# Fitting a minibinder to a YfbU family protein

A tyrosine sits in a loop near the end of this YfbU family protein, offering a broad aromatic ring beside a helix lined with acidic side chains. Loop and helix together form much of the site addressed here by a 91-residue minibinder. All structures and binding outcomes described come from computation, and none has been measured.

Target sequence: MNFTDTERVILANQYEILAKLDNEQAYLDLAENLRDGHEWIYDQKISISPIFNKEQSDFVVSILELYEVIQSSFDALSDKGSLTEDRVKFPGFDGNNEGDYKRFFSALVKNQQFAHVNANTNSHMQKISTYKHMLGKWESLGKGYELSLDDIEAIFDR

Starting binder sequence: VDADDIDFDDALERLLELAREYERDKKFAALAQIFAILRRVDPDEREEAVEAILKKFPGNDDLKFRLRRFLENERKRGRRRGDDDDADDDD

Computed backbone of the complex, before any changes:
Amino acid sequence: MNFTDTERVILANQYEILAKLDNEQAYLDLAENLRDGHEWIYDQKISISPIFNKEQSDFVVSILELYEVIQSSFDALSDKGSLTEDRVKFPGFDGNNEGDYKRFFSALVKNQQFAHVNANTNSHMQKISTYKHMLGKWESLGKGYELSLDDIEAIFDR
Amino acid sequence: VDADDIDFDDALERLLELAREYERDKKFAALAQIFAILRRVDPDEREEAVEAILKKFPGNDDLKFRLRRFLENERKRGRRRGDDDDADDDD
């Protein structure tokens, strides 16, 4: 991160305030490194996540939309075949390797979006490639909003 | 309205009924029916139908997000398939 002189002063003052509120020496040390221009040191202490861009957001919203359709369609089936509620549950994202996707999904739910999707939050395995394949299958089937049993099975296949 | 089976005013009446149901129950089934009906409405009239719905539900940010998202998805889907109104997209 590249701070202007003004930003460094503002941040240093804010950390001095936090230090008084929390009685925490580490904030005073950080404020001193900001004032003294020790960029290597304060860059390690001050971090912000990269922007979650429109393509990444569109993808997460798309897979959630697909799971809404799958779950609504599953509930409407009189013959569910071998499908179970667990099979149609949204697996989430891998907390270790897909953490930014996982955090964005959590943020959507906090903002009252997709809160009714039956979901896990941590899939404990990478899912992005699988979800992209599923979205391709859904599109090839016509992106319908009422899926047959065969449609749902095709979307999950491979 | 020429190639579609659904008259615009009849579609809008049903869409408003489903939107009230969705606002009440938050169930995706009602939203899915809204999308199915909108997909059958003349593509040139879809945005008008969505704006008419949103005018009746002015404080419902979730419904606004879902309907505008649907319109965006349908525009993308139409460009890829080439079987929607692309043959008449510039008239």
């Amino acid at each position: 991160m590249n701070f202007t002189d003004t930003e460094r002063v503002i941040l240093a003052n804010q950390y001095e305030i936090l230090a008084k509120l929390d009685n925490e020496q580490a904030y005073l040390d950080l404020a001193e490194n900001l004032r003294d221009g020790h960029e290597w040191i304060y860059d390690q202490k001050i971090s912000i996540s990269p922007i979650f861009n429109k393509e990444q957001s569109d993808f997460v919203v798309s897979i959630l939309e697909l799971y809404e359709v799958i779950q609504s369609s599953f509930d409407a089936l009189s013959d569910k075949g071998s499908l179970t509620e667990d099979r149609v549950k949204f697996p989430g994202f891998d907390g270790n390797n897909e953490g930014d996707y996982k955090r964005f999904f959590s943020a959507l739910v906090k903002n009252q979006q997709f809160a009714h999707v039956n979901a896990n939050t941590n899939s404990h395995m990478q899912k992005i490639s699988t979800y992209k394949h599923m979205l391709g299958k859904w599109e090839s089937l016509g992106k319908g909003y009422e899926l047959s049993l065969d449609d749902i099975e095709a979307i999950f296949d491979r | 309205v020429d190639a579609d089976d659904i008259d615009f005013d009849d579609a809008l009446e049903r869409l408003l009924e489903l939107a009230r149901e969705y606002e009440r129950d938050k169930k995706f089934a009602a939203l899915a029916q809204i999308f199915a009906i909108l997909r059958r409405v003349d593509p040139d009239e879809r945005e008008e139908a969505v704006e008419a719905i949103l005018k009746k539900f002015p404080g419902n940010d979730d419904l606004k997000f879902r309907l505008r998202r649907f319109l965006e998805n349908e525009r993308k889907r139409g460009r890829r398939r080439g079987d929607d109104d692309d043959a008449d997209d510039d008239d």

The binder faces the site with its second and fourth helices. Its Phe35, Arg39 and Phe70 gather around the target's tyrosine, Tyr145, while its Arg66, Arg69 and Lys76 meet the acidic helix. Every replacement is made in the binder, and each variant is compared with the working design, the best one so far.

## Ala36Ile, Phe65Trp and Asp91Asn

Phe65, in the fourth helix, rests against target Gln113 and Phe114. Ala36, in the second helix, and the terminal Asp91 have no steady partners. Predicted binding is much weaker, and the variant cannot be placed reliably on the target. No contacts are available to explain the loss, and the starting design is retained.

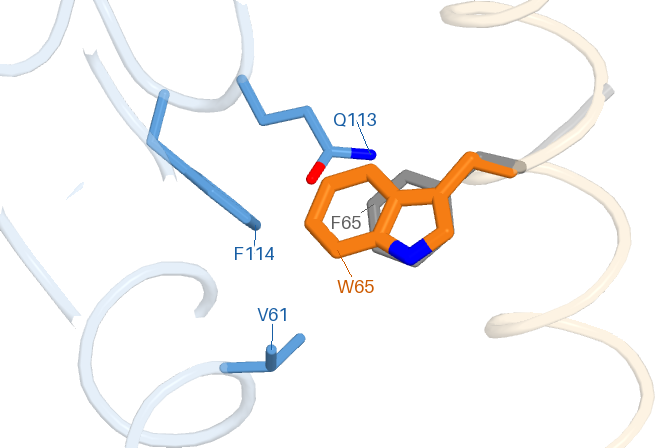
Phe65Trp laid onto the earlier pose near target Val61, Gln113 and Phe114, with the old side chain gray, the new one orange and target residues blue. Throughout, dashed lines are the polar contacts of just the one model drawn; only those that persist from model to model count as bonds in the text.

## Arg66Gln, Arg69Ile and Glu74Lys

All three positions lie in the fourth helix. Arg66 pairs with target Glu68 and leans on Phe114. Arg69 forms salt bridges to target Asp58 and Glu65, hydrogen-bonds to Ser62 and lies against Val61, while Glu74 grazes target Tyr145.

The result is far weaker predicted binding, with no dependable pose. Removing positive charges that face an acidic surface is a plausible cause, and the set is dropped.

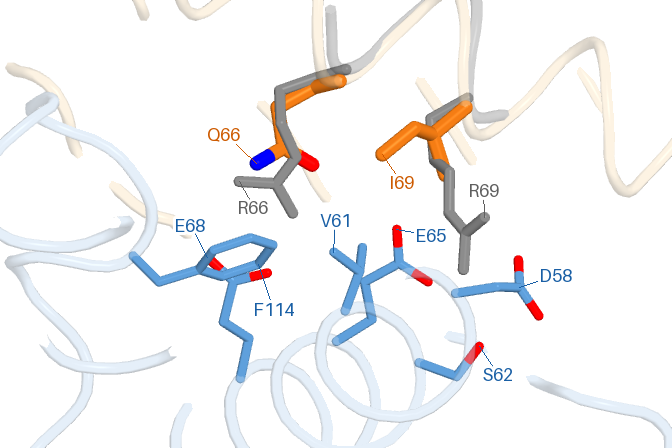
Arg69Ile and Arg66Gln overlaid on the earlier pose, with target Asp58, Val61, Ser62, Glu65, Glu68 and Phe114.

## Ala36Leu, Phe70Pro, Arg77Thr and Arg80Val

Ala36 has no regular partner. Along the fourth helix, Phe70 contacts target Tyr145, Arg77 lies against target Lys143, and Arg80 forms a salt bridge with target Glu139.

Predicted binding becomes much weaker, the placement is uncertain, and the variant is discarded. Proline cannot donate a backbone hydrogen bond and may distort the helix, although the loss of the arginines could also matter.

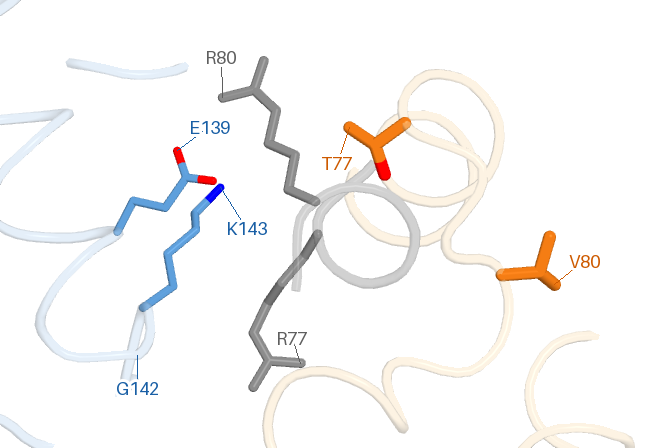
Arg77Thr and Arg80Val superimposed on the earlier pose beside target Glu139, Gly142 and Lys143.

## Arg66Tyr, Arg69Thr, Arg77Leu and Arg80Glu

Between them, these fourth-helix arginines reach target Asp58, Glu65, Glu68, Glu139 and Lys143. Without them, predicted binding is far weaker and no convincing arrangement emerges. The likely difficulty is electrostatic, since the target's carboxylates lose their partners and binder Glu80 could repel target Glu139. The working design stands.

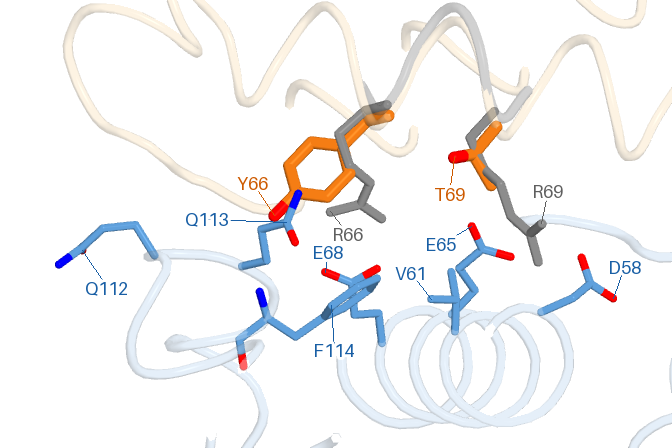
Arg69Thr and Arg66Tyr laid onto the earlier pose, among target residues including Asp58, Glu65, Glu68 and Phe114.

## Ala29Asp, Ala32Met and Phe35Val

In the second helix, Ala29 brushes target Ser72. Ala32 just reaches target Tyr145, against which Phe35 packs. This variant has weaker predicted binding and is set aside.

Asp29 gains a hydrogen bond to target Ser72, and Met32 and Val35 both contact the tyrosine, but binder Phe70 loses its hold on that ring. The new contacts may be a poor exchange for aromatic packing.

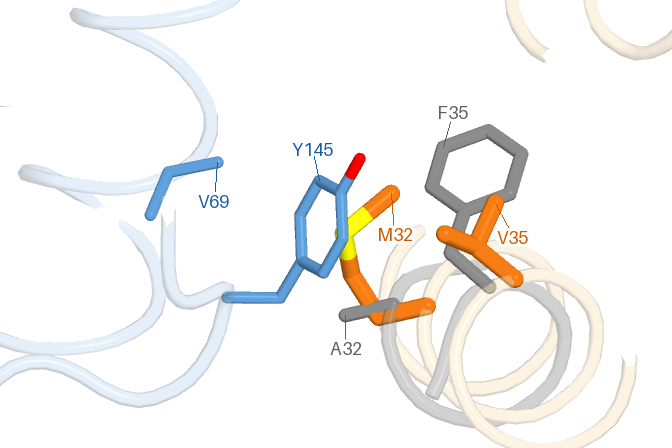
Ala32Met and Phe35Val with target Val69 and Tyr145.

## Gln33Lys, Phe65Trp and Asp91Asn

Gln33, in the second helix, and Asp91 make no lasting contact, while Phe65 lies on target Gln113 and Phe114. Predicted binding is stronger, and this variant becomes the working design.

Trp65 keeps the same partners, Lys33 lightly touches target Glu146, and Asn91 stays free. Binder Arg66 loses its packing on target Phe114, and Arg69 its hydrogen bond to the backbone of target Asp58. A broader ring or a positive charge near a glutamate could help, but their shares cannot be separated here.

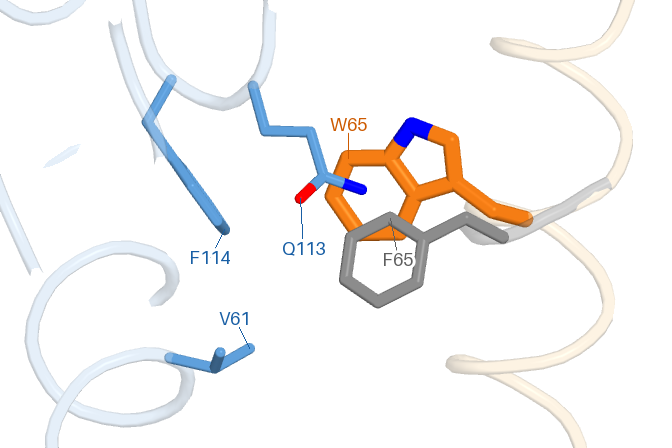
Phe65Trp beside target Val61, Gln113 and Phe114.

## Glu23Asp, Arg66His and Asn73Glu

Glu23, in the first helix, has no steady target contact. Arg66 pairs with target Glu68, and Asn73 hydrogen-bonds to target Glu65. Much weaker predicted binding follows, so none of the replacements is kept.

His66 scarcely reaches target Glu68, and binder Arg39 loses a hydrogen bond that it makes to target Tyr145 in the working design. A new salt bridge from Glu73 to target Lys143 does not compensate. Histidine, shorter and mostly neutral, probably suits this acidic patch less well than arginine.

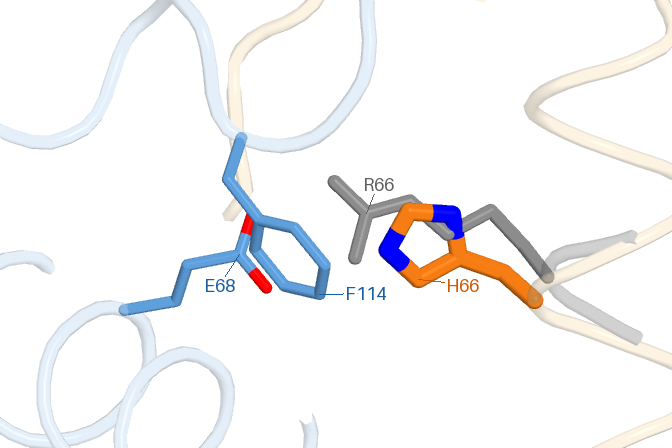
Arg66His with target Glu68 and Phe114.

## Arg69Gln

Arg69 spans target Asp58 and Glu65 while also engaging Val61 and Ser62. This single replacement makes predicted binding far weaker, and arginine stays.

Gln69 keeps only a glancing contact with target Glu65, and binder Lys76 now lies near the like-charged target Lys54. Glutamine can form hydrogen bonds, but it apparently lacks the reach and charge needed between these carboxylates.

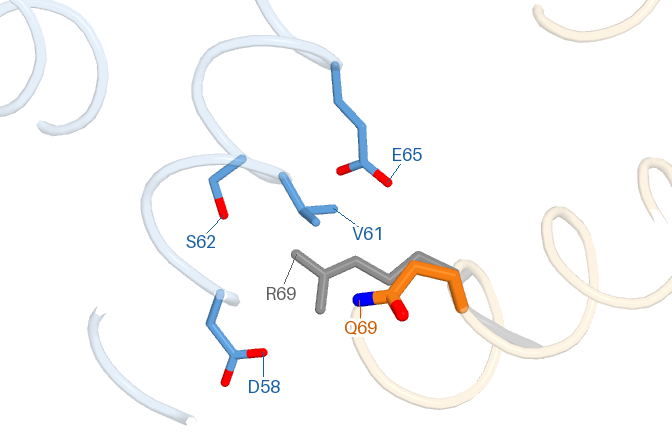
Arg69Gln with target Asp58, Val61, Ser62 and Glu65.

## Phe28Tyr, Arg39Glu and Arg69Gly

From the second helix, Phe28 covers target Glu68, Val69 and Ser72, while Arg39 engages target Tyr145 and the backbone of Gly142 and Lys143. Arg69 bridges target Asp58 and Glu65.

Binding is predicted to be much weaker, with no trustworthy pose, and the variant is dropped. Losing Arg69 may be enough to account for this, so little can be inferred about tyrosine at position 28.

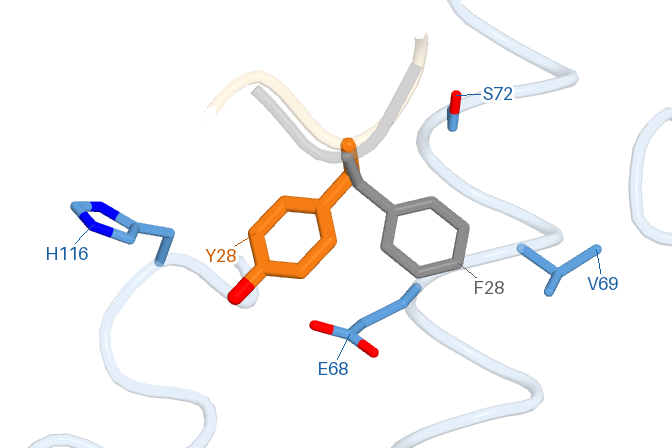
Phe28Tyr overlaid on the earlier pose near target Glu68, Val69, Ser72 and His116.

## Arg81Lys

Arg81 lies in the loop after the fourth helix, without a steady partner. Predicted binding is essentially unchanged, and the replacement is not adopted. Lys81 preserves the charge and is equally unengaged. Binder Arg39 loses its hydrogen bond to target Tyr145, which suggests that this bond contributes little.

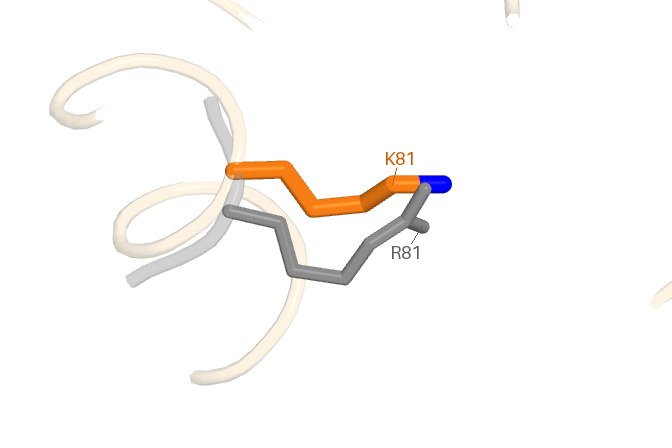
Arg81Lys, with no target residue near enough to be drawn.

## Ala36Ile

In the working design, Ala36 only skims target Tyr145 and Glu146. With isoleucine, predicted binding is stronger, and the replacement is carried forward. Ile36 packs against both residues, probably filling space that a methyl group leaves open.

The first variant also contains Ile36, yet fares badly, and it differs from this one only in having Gln33 in place of Lys33. Lysine therefore seems to matter in this combination, although its light contact does not explain so large a difference.

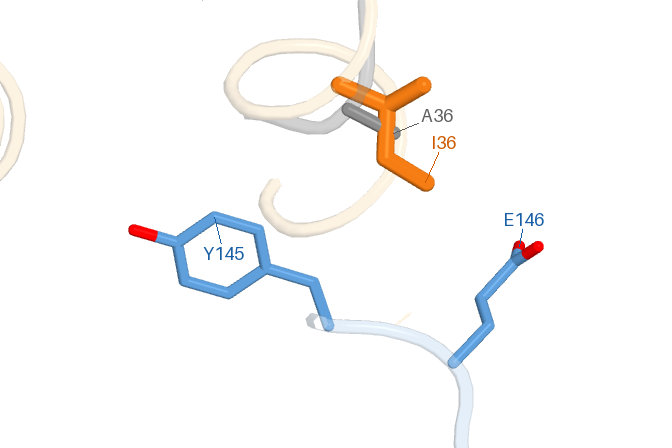
Ala36Ile beside target Tyr145 and Glu146.

## Leu15Ala, Asp25Thr, Asp44Arg and Asp85Glu

Leu15 and Asp25 belong to the first helix, Asp44 to the third and Asp85 to the tail. None has a steady contact with the target. Together the replacements give stronger predicted binding, and all four enter the working design.

The new side chains also stay off the interface, though binder Arg80 gains packing against target Glu139. The contacts leave the improvement largely unexplained. One possibility is that a less negative binder suits the acidic site.

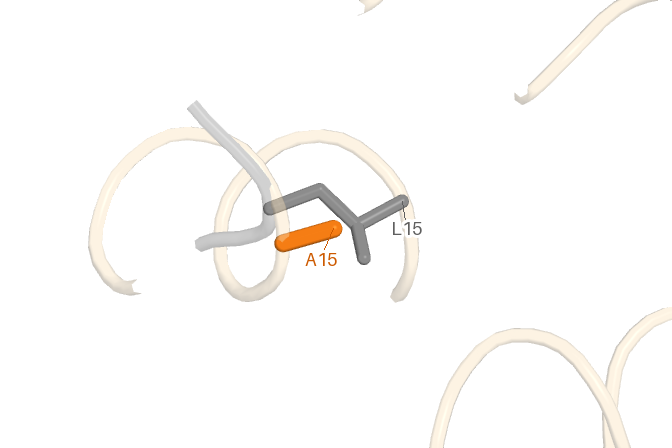
Leu15Ala, with no target residue within drawing range.

## Arg39Ala, Trp65Ala and Arg77Leu

Arg39 hydrogen-bonds to the backbone of target Gly142 and Lys143 and lies on Tyr145. Trp65 covers target Gln113 and Phe114, and Arg77 rests on target Lys143. The variant shows far weaker predicted binding and is rejected.

Ala39 loses contact, while Ala65 and Leu77 only graze the target. Binder Glu72 gains a salt bridge to target Lys54, but the lost packing and hydrogen bonds at both target loops probably outweigh it.

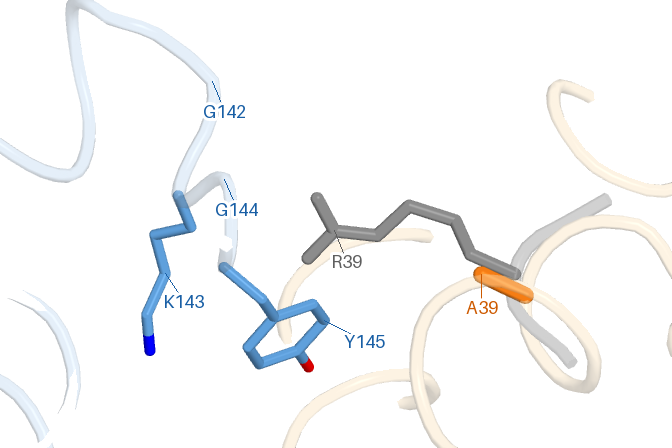
Arg39Ala with target Gly142, Lys143, Gly144 and Tyr145.

## Phe28His, Ile36Arg and Trp65Gln

Phe28 sits on target Glu68, Val69 and Ser72, Ile36 on target Tyr145 and Glu146, and Trp65 on target Gln113 and Phe114. Predicted binding turns out much weaker, leaving the working design in place.

Each new residue finds a polar partner on the target. His28 hydrogen-bonds to Ser72, Arg36 pairs with Glu146, and Gln65 hydrogen-bonds to Gln113. However, positions 36 and 65 no longer pack on the target's aromatic rings. Polar groups pay a price for leaving water, so their bonds may not repay the loss of nonpolar burial.

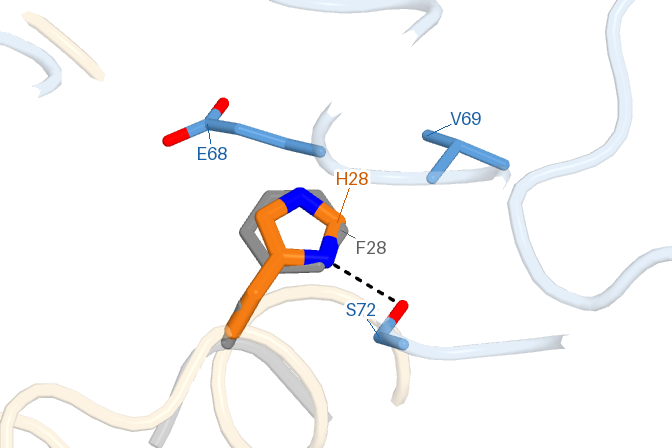
Phe28His with target Glu68, Val69 and Ser72.

## Ala29Leu, Arg39Gln, Asn73Ile and Lys76Trp

Ala29 grazes target Ser72, and Arg39 holds the target's tyrosine loop. Asn73 hydrogen-bonds to target Glu65, and Lys76 pairs with target Asp58. The outcome is much weaker predicted binding, and the set is not kept.

Gln39 still contacts target Tyr145 but misses the loop backbone, to which binder Arg77 now bonds. Leu29 and Ile73 make only faint contacts, and Trp76 makes no steady one. Added bulk seems a poor substitute for well-matched polar interactions.

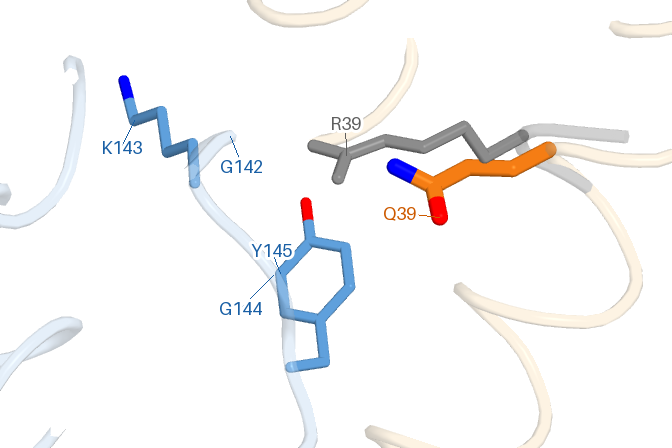
Arg39Gln beside target Gly142, Lys143, Gly144 and Tyr145.

## The resulting design and what the site favors

The best design overall carries Leu15Ala, Asp25Thr, Gln33Lys, Ala36Ile, Asp44Arg, Phe65Trp, Asp85Glu and Asp91Asn. Its predicted binding is far stronger than that of the starting design, and its interface is modelled with confidence.

Final binder sequence: VDADDIDFDDALERALELAREYERTKKFAALAKIFIILRRVDPREREEAVEAILKKFPGNDDLKWRLRRFLENERKRGRRRGDDEDADDDN

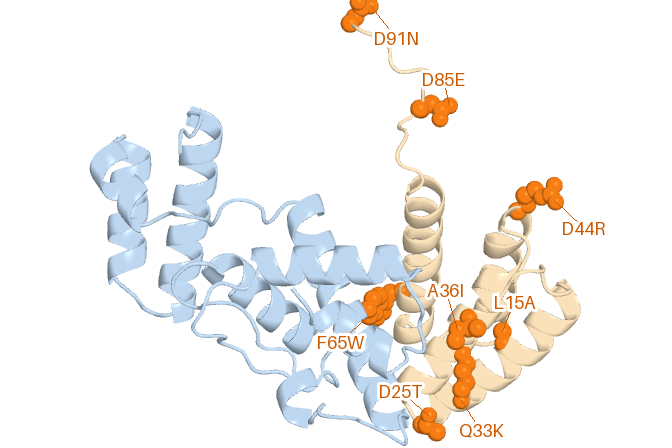
The whole final complex, with the target pale blue, the binder pale orange and side chains that differ from the start as orange spheres.

The predictions favor long, positive side chains opposite the target's carboxylates. The clearest case is binder Arg69, between target Asp58 and Glu65. Binder Arg66, Lys76 and Arg80 follow the same pattern, and Arg39 and Asn73 supply hydrogen bonds, though these are replaced only in combinations.

Around target Tyr145, the preference is for nonpolar packing from binder Phe35, Ile36 and Phe70, with Lys33 nearby. Aromatic rings at binder positions 28 and 65 cover the patches around target Val69 and Phe114. The predictions argue against removing or reversing the interface's positive charges, exchanging its packing residues for small or polar ones, and, more tentatively, placing proline in the fourth helix.